# Reading a Nuclease Surface: Which Binder Residues Fit?

One arginine stands out at this site: it lies on a helix among other positive side chains, close to a greasy strand. The target is a putative pre-16S rRNA nuclease from Helicobacter hepaticus, and the sequence shown may be one domain of it. The binder is an 81-residue miniprotein. Structures and binding changes here are all computed, and only experiments could confirm them.

Target sequence: MNHCILACDVGLKRIGLATLKQEIILPLPPIIRINRNQAAKELDNVLKERNIHILVVGMPSGGEAEHSDTQKRISHFISLLSFEGEICFVNEDYTSFNALQSLSYMKRQNRARAQKDGRIDSLSACEILQRYIQSQKS

Starting binder sequence: MRRFEEFFFSRKDEKKIRIFLDYLRDYFDFSGPDYGPDGFSEAVWWFRVVVRMNNFSPSDFSDEFFRALRFQFERRRRRRR

In silico complex, binder last:
């Protein structure tokens, strides 16, 4: 039986996705948020179709009002899922900045397109997943 | 330039490489639409980030490998008549 882990970066407009399959981190197409119920249903479908047992969710640090509001929105979105597997939270500070920096060699127009089509969000989800994997090592 | 198949025959991590190649195939959709003027080059650059993230050997996904992969994709996308 495949034990796949899915990581998500829950944004306002998109949900970045990445999966771990046999030790390989793979970015997946993001979910485009029309509304939160639609997005939660699509994520539940991805979780079922990929036989995910562990969902890793990126969470910003607390301590700032903007971050606290973001934490609440992420927690609320996760509460809409029907997913019955394990849900883990991982610090996501700077993952979007790091994802953007990893694209620094691209022309400005191409970087802007990567932000608009959600590739940045799914690269952020890859880093979230990598942080989870690292946290599982002693 | 090596043939595309020669990149895989002696790999210790052939299973992982196969999984990544299946992912690339699905992503590019060999019979689908063009990704635009920067299409394949932009996608390859993005996938180099993924290759680095997974700590593949540089020799497994070298510049030579991506040139061979581009040749295969461009043959299919020329839309033979």

The arginine is the target's Arg119, with Arg113 and Lys116 nearby on the same helix. The strand runs from Lys21 to Pro27 and includes Ile24, Ile25 and Leu26. In the starting model, two binder helices cover this surface. On helix 1, the Tyr23 side chain hydrogen-bonds to the backbone of the target's Pro27. On helix 2, the Asn54 side chain does the same with Ile25, while Glu42 forms salt bridges with Arg113 and Arg119.

Each round edits the current lead, the best design so far. An edited design becomes the lead only if its computed binding goes up.

## Round 1: positions 16 and 53

Q: The edits are leucine in place of Lys16 on helix 1 and isoleucine in place of Met53 on helix 2. Lys16 lies against the target's Ile24, and Met53 against Ile25 and Cys126. How does computed binding respond?

A: It goes up sharply, and both edits are carried forward. Ile53 now reaches Ile25, Pro27, Leu123 and Cys126, while Leu16 only grazes Ile24. Elsewhere, the binder's Tyr27 gains a hydrogen bond to Arg50. Apolar side chains probably suit this greasy surface, though the two edits' shares cannot be separated.

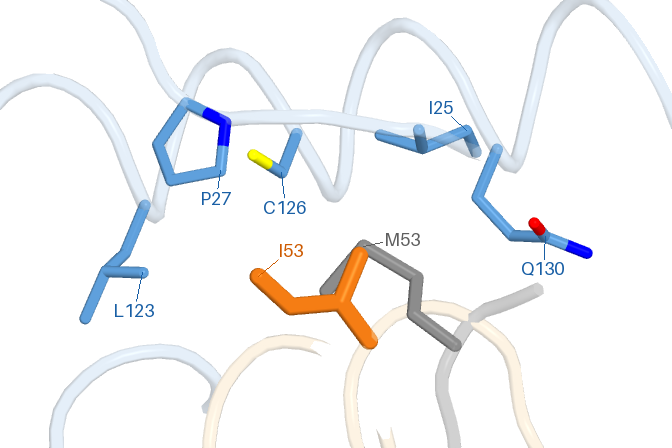
Close-up of isoleucine (orange) in place of Met53 (gray), with the target's Ile25, Pro27, Leu123, Cys126 and Gln130 in blue. Each close-up shows one of several predicted models, with close polar atoms joined by dashes; the text counts only contacts that most of the models share.

## Round 2: positions 27 and 39

Q: The edits are glutamate in place of Tyr27, near the end of helix 1, and glutamate in place of Gly39 on helix 2. Tyr27 packs against the target's Leu28, Pro29 and Arg50 and hydrogen-bonds to Arg50. Gly39 has no steady target contact. What follows?

A: Computed binding goes up again, and this design becomes the current lead. Glu27 forms a salt bridge with Arg50 and keeps Leu28, while its backbone hydrogen-bonds to Arg119. Glu39 still touches nothing steadily. Opposite charges at position 27 likely help, but the part played by Glu39 is unknown.

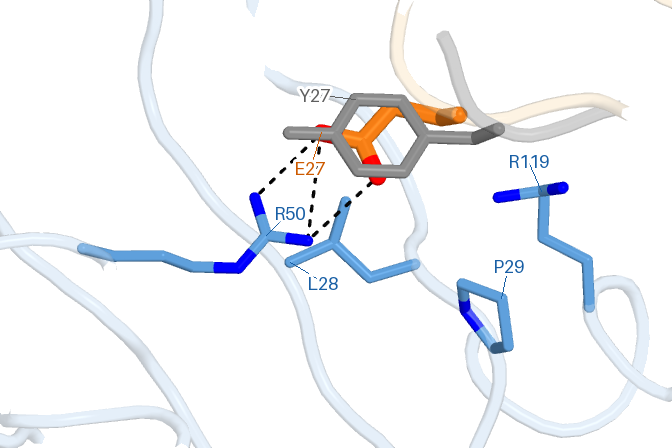
Close-up of glutamate in place of Tyr27, with the target's Leu28, Pro29, Arg50 and Arg119.

## Round 3: positions 27 and 56

Q: The edits are leucine in place of Glu27 and leucine in place of Phe56, which sits in a loop after helix 2. Glu27 has the contacts just described, and Phe56 packs against the target's Ile24. Where does computed binding go?

A: Down sharply, so the current lead stays. Leu27 merely brushes Arg119, and Leu56 has no steady contact. The binder's Asp26 also loses its salt bridge with Lys21, and Phe28 leaves Arg119. Leucine has no charge to offer Arg50, a plausible part of the loss.

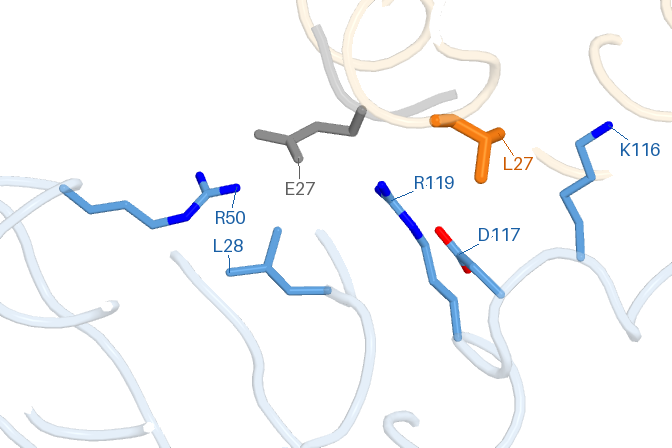
Close-up of leucine in place of Glu27, with the target's Leu28, Arg50, Lys116, Asp117 and Arg119.

## Round 4: positions 25 and 49

Q: The edits are glutamate in place of Arg25 on helix 1 and threonine in place of Val49 on helix 2. Arg25 has no steady target contact, while Val49 packs against the target's Met106. What does the model return?

A: Computed binding goes down, and neither edit is kept. Glu25 remains without a steady contact. Thr49 leaves Met106 and lightly touches Leu123. Threonine is more polar than valine, which may suit this greasy patch less well, but the pair does not isolate that effect.

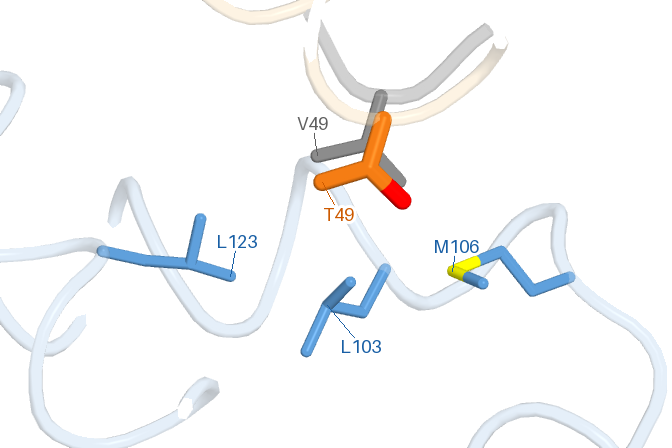
Close-up of threonine in place of Val49, with the target's Leu103, Met106 and Leu123.

## Round 5: positions 23 and 49

Q: The edits are asparagine in place of Tyr23 on helix 1 and, again, threonine in place of Val49. Tyr23 packs against the target's Leu26 and Pro27, and its side chain hydrogen-bonds to the backbone of Pro27. Val49 lies on Met106. What changes?

A: Computed binding goes down sharply, and the current lead stands. The binder shifts on the target. Asn23 holds nothing steadily, and Thr49 just grazes Tyr105 and Leu123. Glu42 gains a salt bridge with Arg119, but Glu27 loses Leu28 and its backbone bond to Arg119. Asparagine has no aromatic ring to cover Leu26 and Pro27, which may matter here.

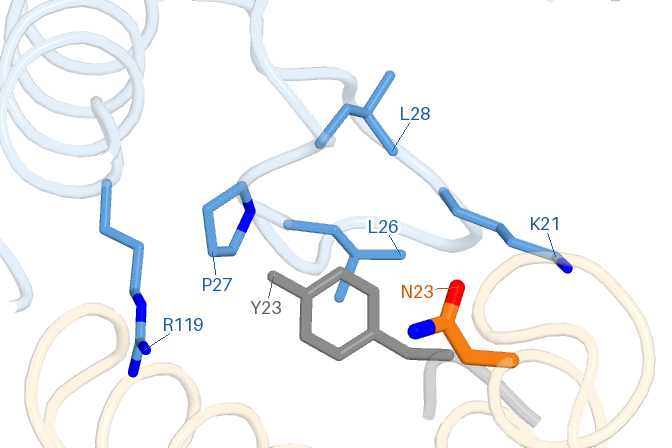
Close-up of asparagine in place of Tyr23, with the target's Lys21, Leu26, Pro27, Leu28 and Arg119.

## Round 6: positions 27 and 50

Q: The edits are arginine in place of Glu27 and alanine in place of Val50 on helix 2. Glu27 pairs with the target's Arg50 and packs on Leu28, and its backbone bonds to Arg119. Val50 packs on Leu26. What is the effect?

A: Computed binding goes down sharply, and the lead is unchanged. The model no longer places the binder reliably, so new contacts cannot be read. Arginine at 27 would bring positive charge towards Arg50 and Arg119, a likely source of repulsion. The smaller Ala50 could also contribute.

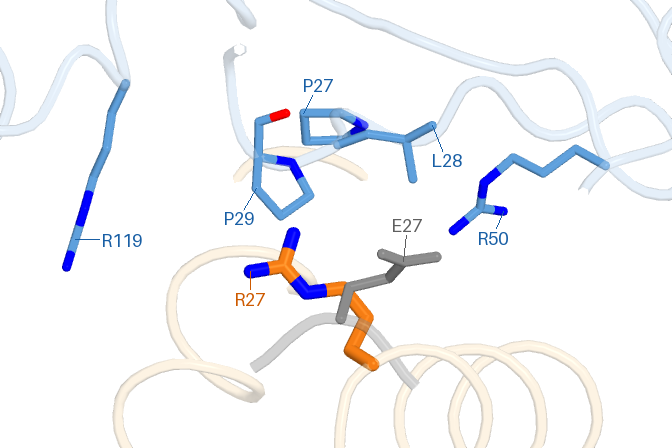
Close-up of arginine in place of Glu27, with the target's Pro27, Leu28, Pro29, Arg50 and Arg119.

## Round 7: positions 23 and 54

Q: The edits are methionine in place of Tyr23 and lysine in place of Asn54 on helix 2. Tyr23 covers the target's Leu26 and Pro27 and bonds to the Pro27 backbone. Asn54 packs on Ile24 and Ile25, and its side chain bonds to the Ile25 backbone. How does the pair fare?

A: Computed binding goes down sharply, and both edits are dropped. No trustworthy placement emerges, leaving the new contacts unknown. Methionine is greasy but lacks tyrosine's ring and hydroxyl, which may be part of the problem. Lys54 cannot be judged separately.

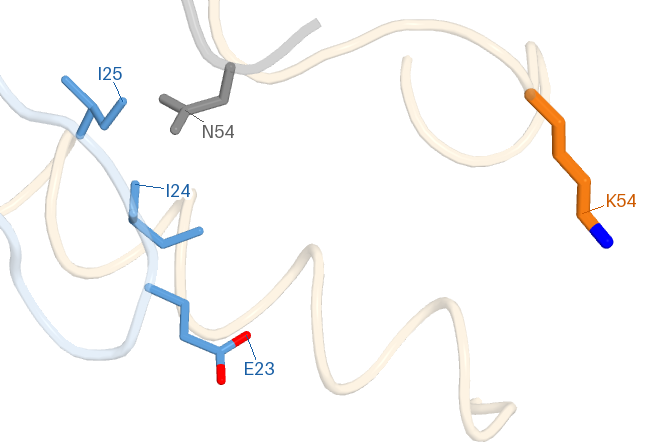
Close-up of lysine in place of Asn54, with the variant laid onto the earlier design's pose and the target's Glu23, Ile24 and Ile25 drawn.

## Round 8: positions 19 and 35

Q: The edits are tyrosine in place of Ile19 on helix 1 and glycine in place of Tyr35 in the loop between the helices. Ile19 packs on the target's Lys21, Gln22 and Ile24. Tyr35 has no steady contact. Does the computed binding move?

A: It goes down, though less steeply than in the previous round. Tyr19 keeps all three neighbours, adds Leu26 and hydrogen-bonds to the Lys21 backbone. Yet the binder's Tyr23 leaves Pro27, Asp26 loses Lys21, and Val49 leaves Met106. The larger side chain may disturb its neighbours. Gly35 still touches nothing, and the lead remains.

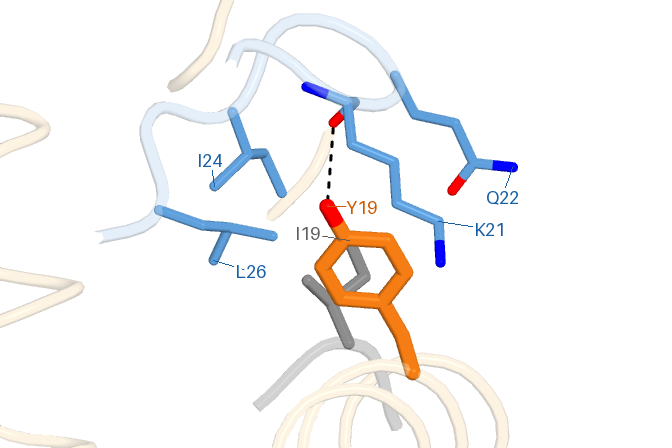
Close-up of tyrosine in place of Ile19, with the target's Lys21, Gln22, Ile24 and Leu26.

## Round 9: positions 23 and 27

Q: The edits are glutamate in place of Tyr23 and glutamine in place of Glu27. Tyr23 sits on the target's Leu26 and Pro27 with its bond to the Pro27 backbone. Glu27 has its salt bridge with Arg50, its packing on Leu28 and its backbone bond to Arg119. What happens?

A: Computed binding goes down sharply, and the current lead holds. Glu23 makes no steady contact. Gln27 hydrogen-bonds to Arg119 but loses Arg50 and Leu28. Ile19 and Trp46 both gain Leu26, without rescuing the prediction. A charged side chain probably suits the greasy Leu26 and Pro27 poorly.

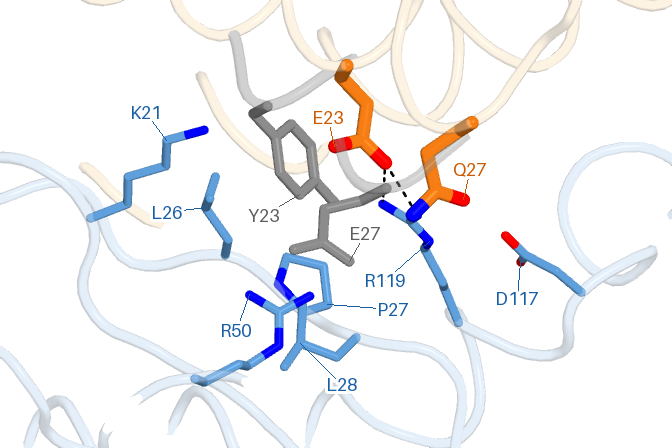
Close-up of glutamate in place of Tyr23 and glutamine in place of Glu27, with the target's Lys21, Leu26, Pro27, Leu28, Arg50, Asp117 and Arg119.

## Round 10: positions 28 and 54

Q: The edits are aspartate in place of Phe28, in the loop just after helix 1, and phenylalanine in place of Asn54. Phe28 packs on the target's Arg119. Asn54 packs on Ile24 and Ile25 and bonds to the Ile25 backbone. What does the prediction say?

A: Computed binding goes down sharply, so the lead stays put. The modelled placement is too uncertain to yield contacts. Phenylalanine's side chain cannot replace asparagine's hydrogen bond, one possible reason. The effect of Asp28 is not isolated.

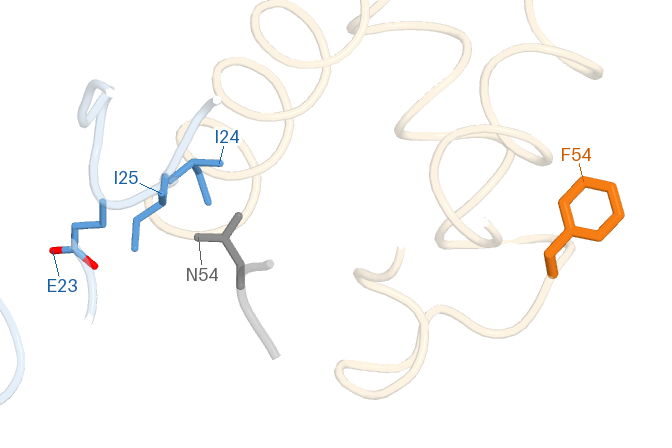
Close-up of phenylalanine in place of Asn54, with the variant laid onto the earlier design's pose and the target's Glu23, Ile24 and Ile25 drawn.

## Round 11: positions 42 and 52

Q: The edits are aspartate in place of Glu42 and serine in place of Arg52, both on helix 2. In the lead, Glu42 packs on the target's Arg113, and Arg52 on Leu103 and Met106. Which way does binding go?

A: Computed binding goes down, and neither edit is carried forward. Asp42 forms a salt bridge with Arg113, but Ser52 only skims Ser102. The binder's Tyr23 gains a hydrogen bond to Arg119, and Arg48 moves onto Met106. Serine is probably too short to replace arginine's packing.

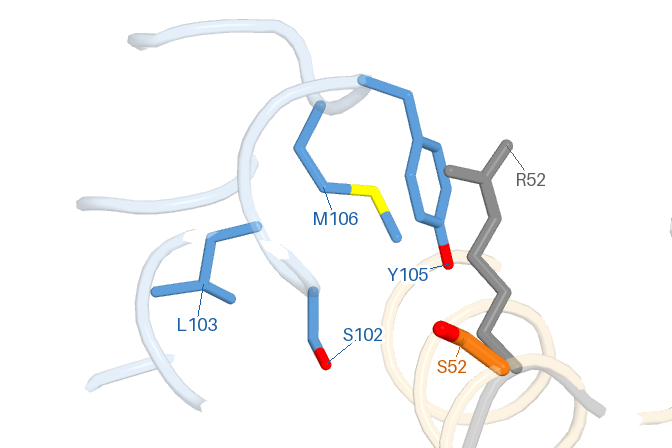
Close-up of serine in place of Arg52, with the target's Ser102, Leu103, Tyr105 and Met106.

## Round 12: positions 23 and 28

Q: The edits are leucine in place of Tyr23 and glutamate in place of Phe28. Tyr23 packs on the target's Leu26 and Pro27 and bonds to the Pro27 backbone, while Phe28 packs on Arg119. What is the outcome?

A: Computed binding goes down sharply, and the lead does not change. The complex has no dependable modelled arrangement. Leucine is greasy but cannot make tyrosine's side-chain hydrogen bond, which may contribute. Glu28 changes at the same time, so the cause stays open.

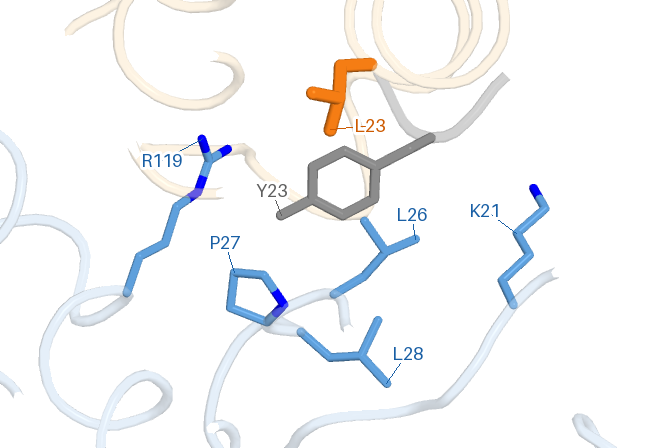
Close-up of leucine in place of Tyr23, with the target's Lys21, Leu26, Pro27, Leu28 and Arg119.

## Round 13: positions 34 and 54

Q: The edits are glutamate in place of Asp34, in the loop between the helices, and serine in place of Asn54. Asp34 lightly touches the target's Lys116. Asn54 packs on Ile24 and Ile25 and bonds to the Ile25 backbone. How does computed binding change?

A: It goes down sharply, leaving the lead in place. Once more, the binder's position is unreliable and its contacts are unreadable. Serine is polar but shorter than asparagine, so it may not reach the same partner. Glu34 keeps the negative charge of Asp34, though its effect is not separated.

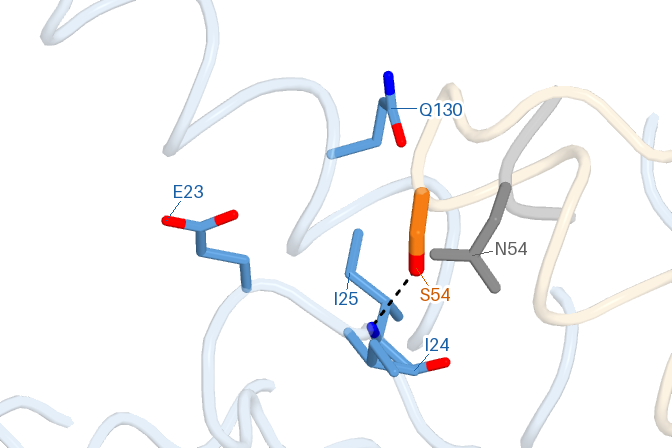
Close-up of serine in place of Asn54, with the target's Glu23, Ile24, Ile25 and Gln130.

## Round 14: positions 28 and 54

Q: The edits are leucine in place of Phe28 and alanine in place of Asn54. Phe28 lies on the target's Arg119, and Asn54 on Ile24 and Ile25 with its bond to the Ile25 backbone. What does the model predict?

A: Computed binding goes down sharply, and both edits are set aside. The model cannot settle the complex. Alanine's side chain cannot hydrogen-bond, a likely handicap at 54, but Leu28 may share the blame.

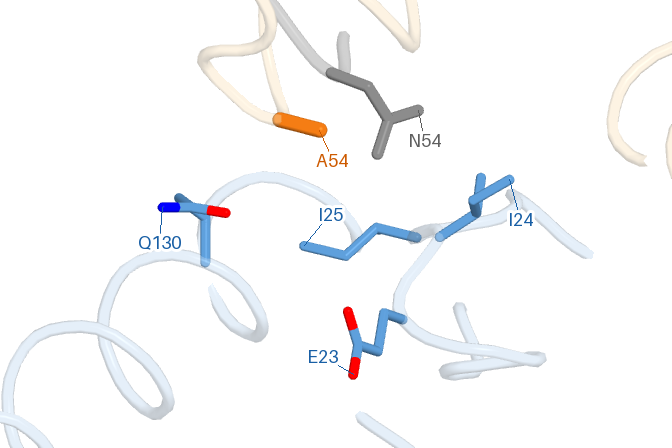
Close-up of alanine in place of Asn54, with the target's Glu23, Ile24, Ile25 and Gln130.

## Round 15: positions 27 and 28

Q: The edits are aspartate in place of Glu27 and glutamine in place of Phe28. Glu27 holds the target's Arg50 and Leu28, with its backbone bonded to Arg119. Phe28 packs on Arg119. Where does this pair lead?

A: Computed binding goes down sharply, and the lead survives. Neither Asp27 nor Gln28 has a steady target contact, and Asp26 loses its salt bridge with Lys21. Aspartate keeps the charge but is shorter than glutamate, which may leave Arg50 out of reach.

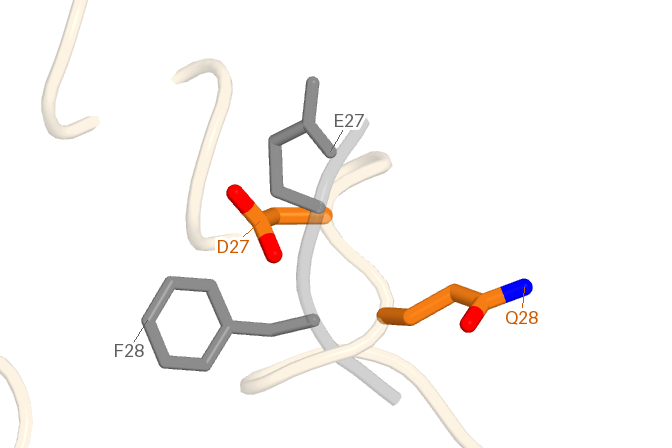
Close-up of aspartate in place of Glu27 and glutamine in place of Phe28, with the old binder laid onto the new pose and no target residue close enough to be drawn.

## Round 16: positions 19 and 54

Q: The edits are arginine in place of Ile19 and glutamine in place of Asn54. Ile19 packs on the target's Lys21, Gln22 and Ile24. Asn54 packs on Ile24 and Ile25 and bonds to the Ile25 backbone. What results?

A: Computed binding goes down sharply, and the lead is retained. The predicted placement is again untrustworthy. Arg19 would put a positive charge near Lys21, a plausible penalty. Gln54 keeps the amide on a longer side chain, but its own effect is hidden.

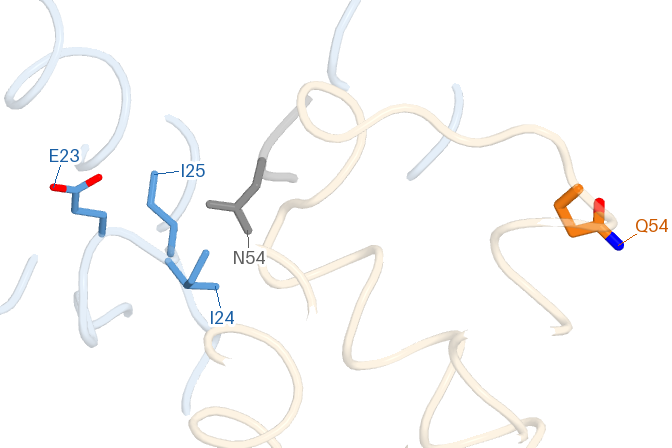
Close-up of glutamine in place of Asn54, with the variant laid onto the earlier design's pose and the target's Glu23, Ile24 and Ile25 drawn.

## Round 17: positions 16 and 35

Q: The edits are phenylalanine in place of Leu16 and asparagine in place of Tyr35. Leu16 packs on the target's Ile24, and Tyr35 has no steady contact. What does computed binding do?

A: It goes down, and the lead keeps its place. Phe16 still packs on Ile24, and Asn35 touches nothing. Trp45 gains Leu103 and Trp46 gains Pro27, whereas Val49 leaves Met106 and Ile53 leaves Leu123. These mixed contacts do not clearly explain the decline.

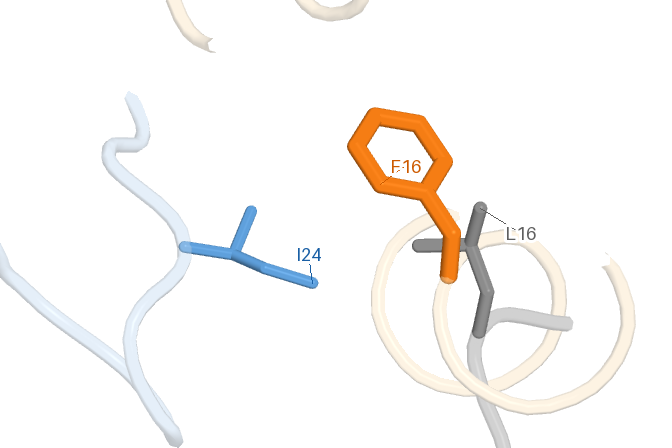
Close-up of phenylalanine in place of Leu16, with the target's Ile24.

## Round 18: positions 23 and 45

Q: The edits are valine in place of Tyr23 and arginine in place of Trp45 on helix 2. Tyr23 packs on the target's Leu26 and Pro27 and bonds to the Pro27 backbone. Trp45 packs on Met106 and Asn110. What comes of them?

A: Computed binding goes down sharply, and neither edit is adopted. Val23 keeps only Leu26. Arg45 packs on and hydrogen-bonds to Asn110, but lies near the like-charged Arg113. Ile53 loses Pro27 and Leu123. Repulsion at position 45 may contribute alongside the loss of tyrosine.

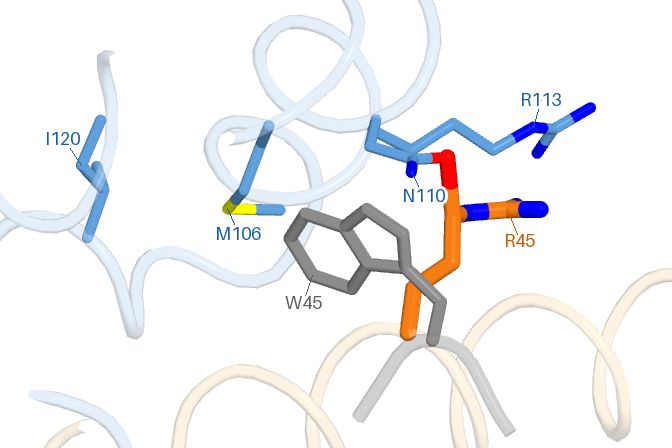
Close-up of arginine in place of Trp45, with the target's Met106, Asn110, Arg113 and Ile120.

## Round 19: positions 19 and 23

Q: The edits are valine in place of Ile19 and asparagine in place of Tyr23. Ile19 packs on the target's Lys21, Gln22 and Ile24. Tyr23 covers Leu26 and Pro27 and bonds to the Pro27 backbone. What is predicted?

A: Computed binding goes down sharply. Val19 keeps Gln22 and Ile24 but not Lys21. Asn23 packs on Lys21 and Leu26 and hydrogen-bonds to Lys21, losing Pro27. Trp46 gains Pro27, and Trp45 gains Leu103. Asparagine's polar side chain probably replaces the aromatic ring poorly.

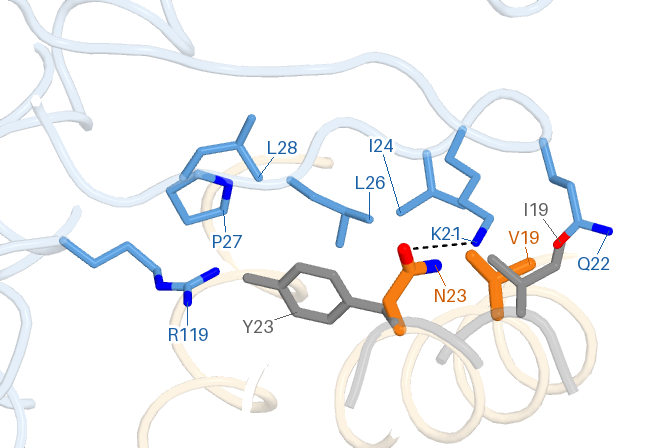
Close-up of asparagine in place of Tyr23 and valine in place of Ile19, with the target's Lys21, Gln22, Ile24, Leu26, Pro27, Leu28 and Arg119.

## The final design

The overall best is the design from round 2, with Leu16, Glu27, Glu39 and Ile53. Its computed binding is far above that of the starting design.

Final binder sequence: MRRFEEFFFSRKDEKLIRIFLDYLRDEFDFSGPDYGPDEFSEAVWWFRVVVRINNFSPSDFSDEFFRALRFQFERRRRRRR

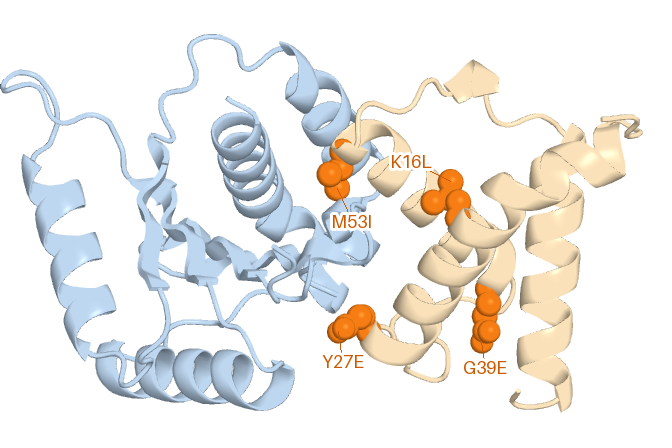
The whole final complex, with the target in pale blue, the binder in pale orange and the side chains that differ from the start as orange spheres.

## What this target wants from a binder

The predictions favor a greasy, well-fitted surface against the target's strand, with negative charge placed beside its arginines.

Position 23 favors tyrosine, which combines an aromatic ring over Leu26 and Pro27 with a hydrogen bond to the Pro27 backbone. Asparagine, methionine, glutamate, leucine and valine all accompany sharp declines. Position 54 favors asparagine, bonded to the Ile25 backbone; lysine, phenylalanine, serine, alanine and glutamine all fare badly. Every one of these edits has a partner, so the pattern is suggestive rather than proven.

Position 27 favors glutamate, long enough and negative enough to pair with Arg50. Leucine, arginine, glutamine and aspartate all come with sharp declines, again in pairs. At position 28, phenylalanine against Arg119 is the safer choice, though no replacement is tested alone.

Around these positions, modest apolar side chains look best: leucine at 16, isoleucine at 19 and 53, and valine at 49. Tryptophan at 45 and arginine at 52 also appear worth keeping, with less evidence. What to avoid is extra positive charge near Lys21, Arg50 or Arg113, and polar or charged replacements where the binder covers Leu26 and Pro27. A new contact is not enough by itself: several edits gain one while computed binding goes down.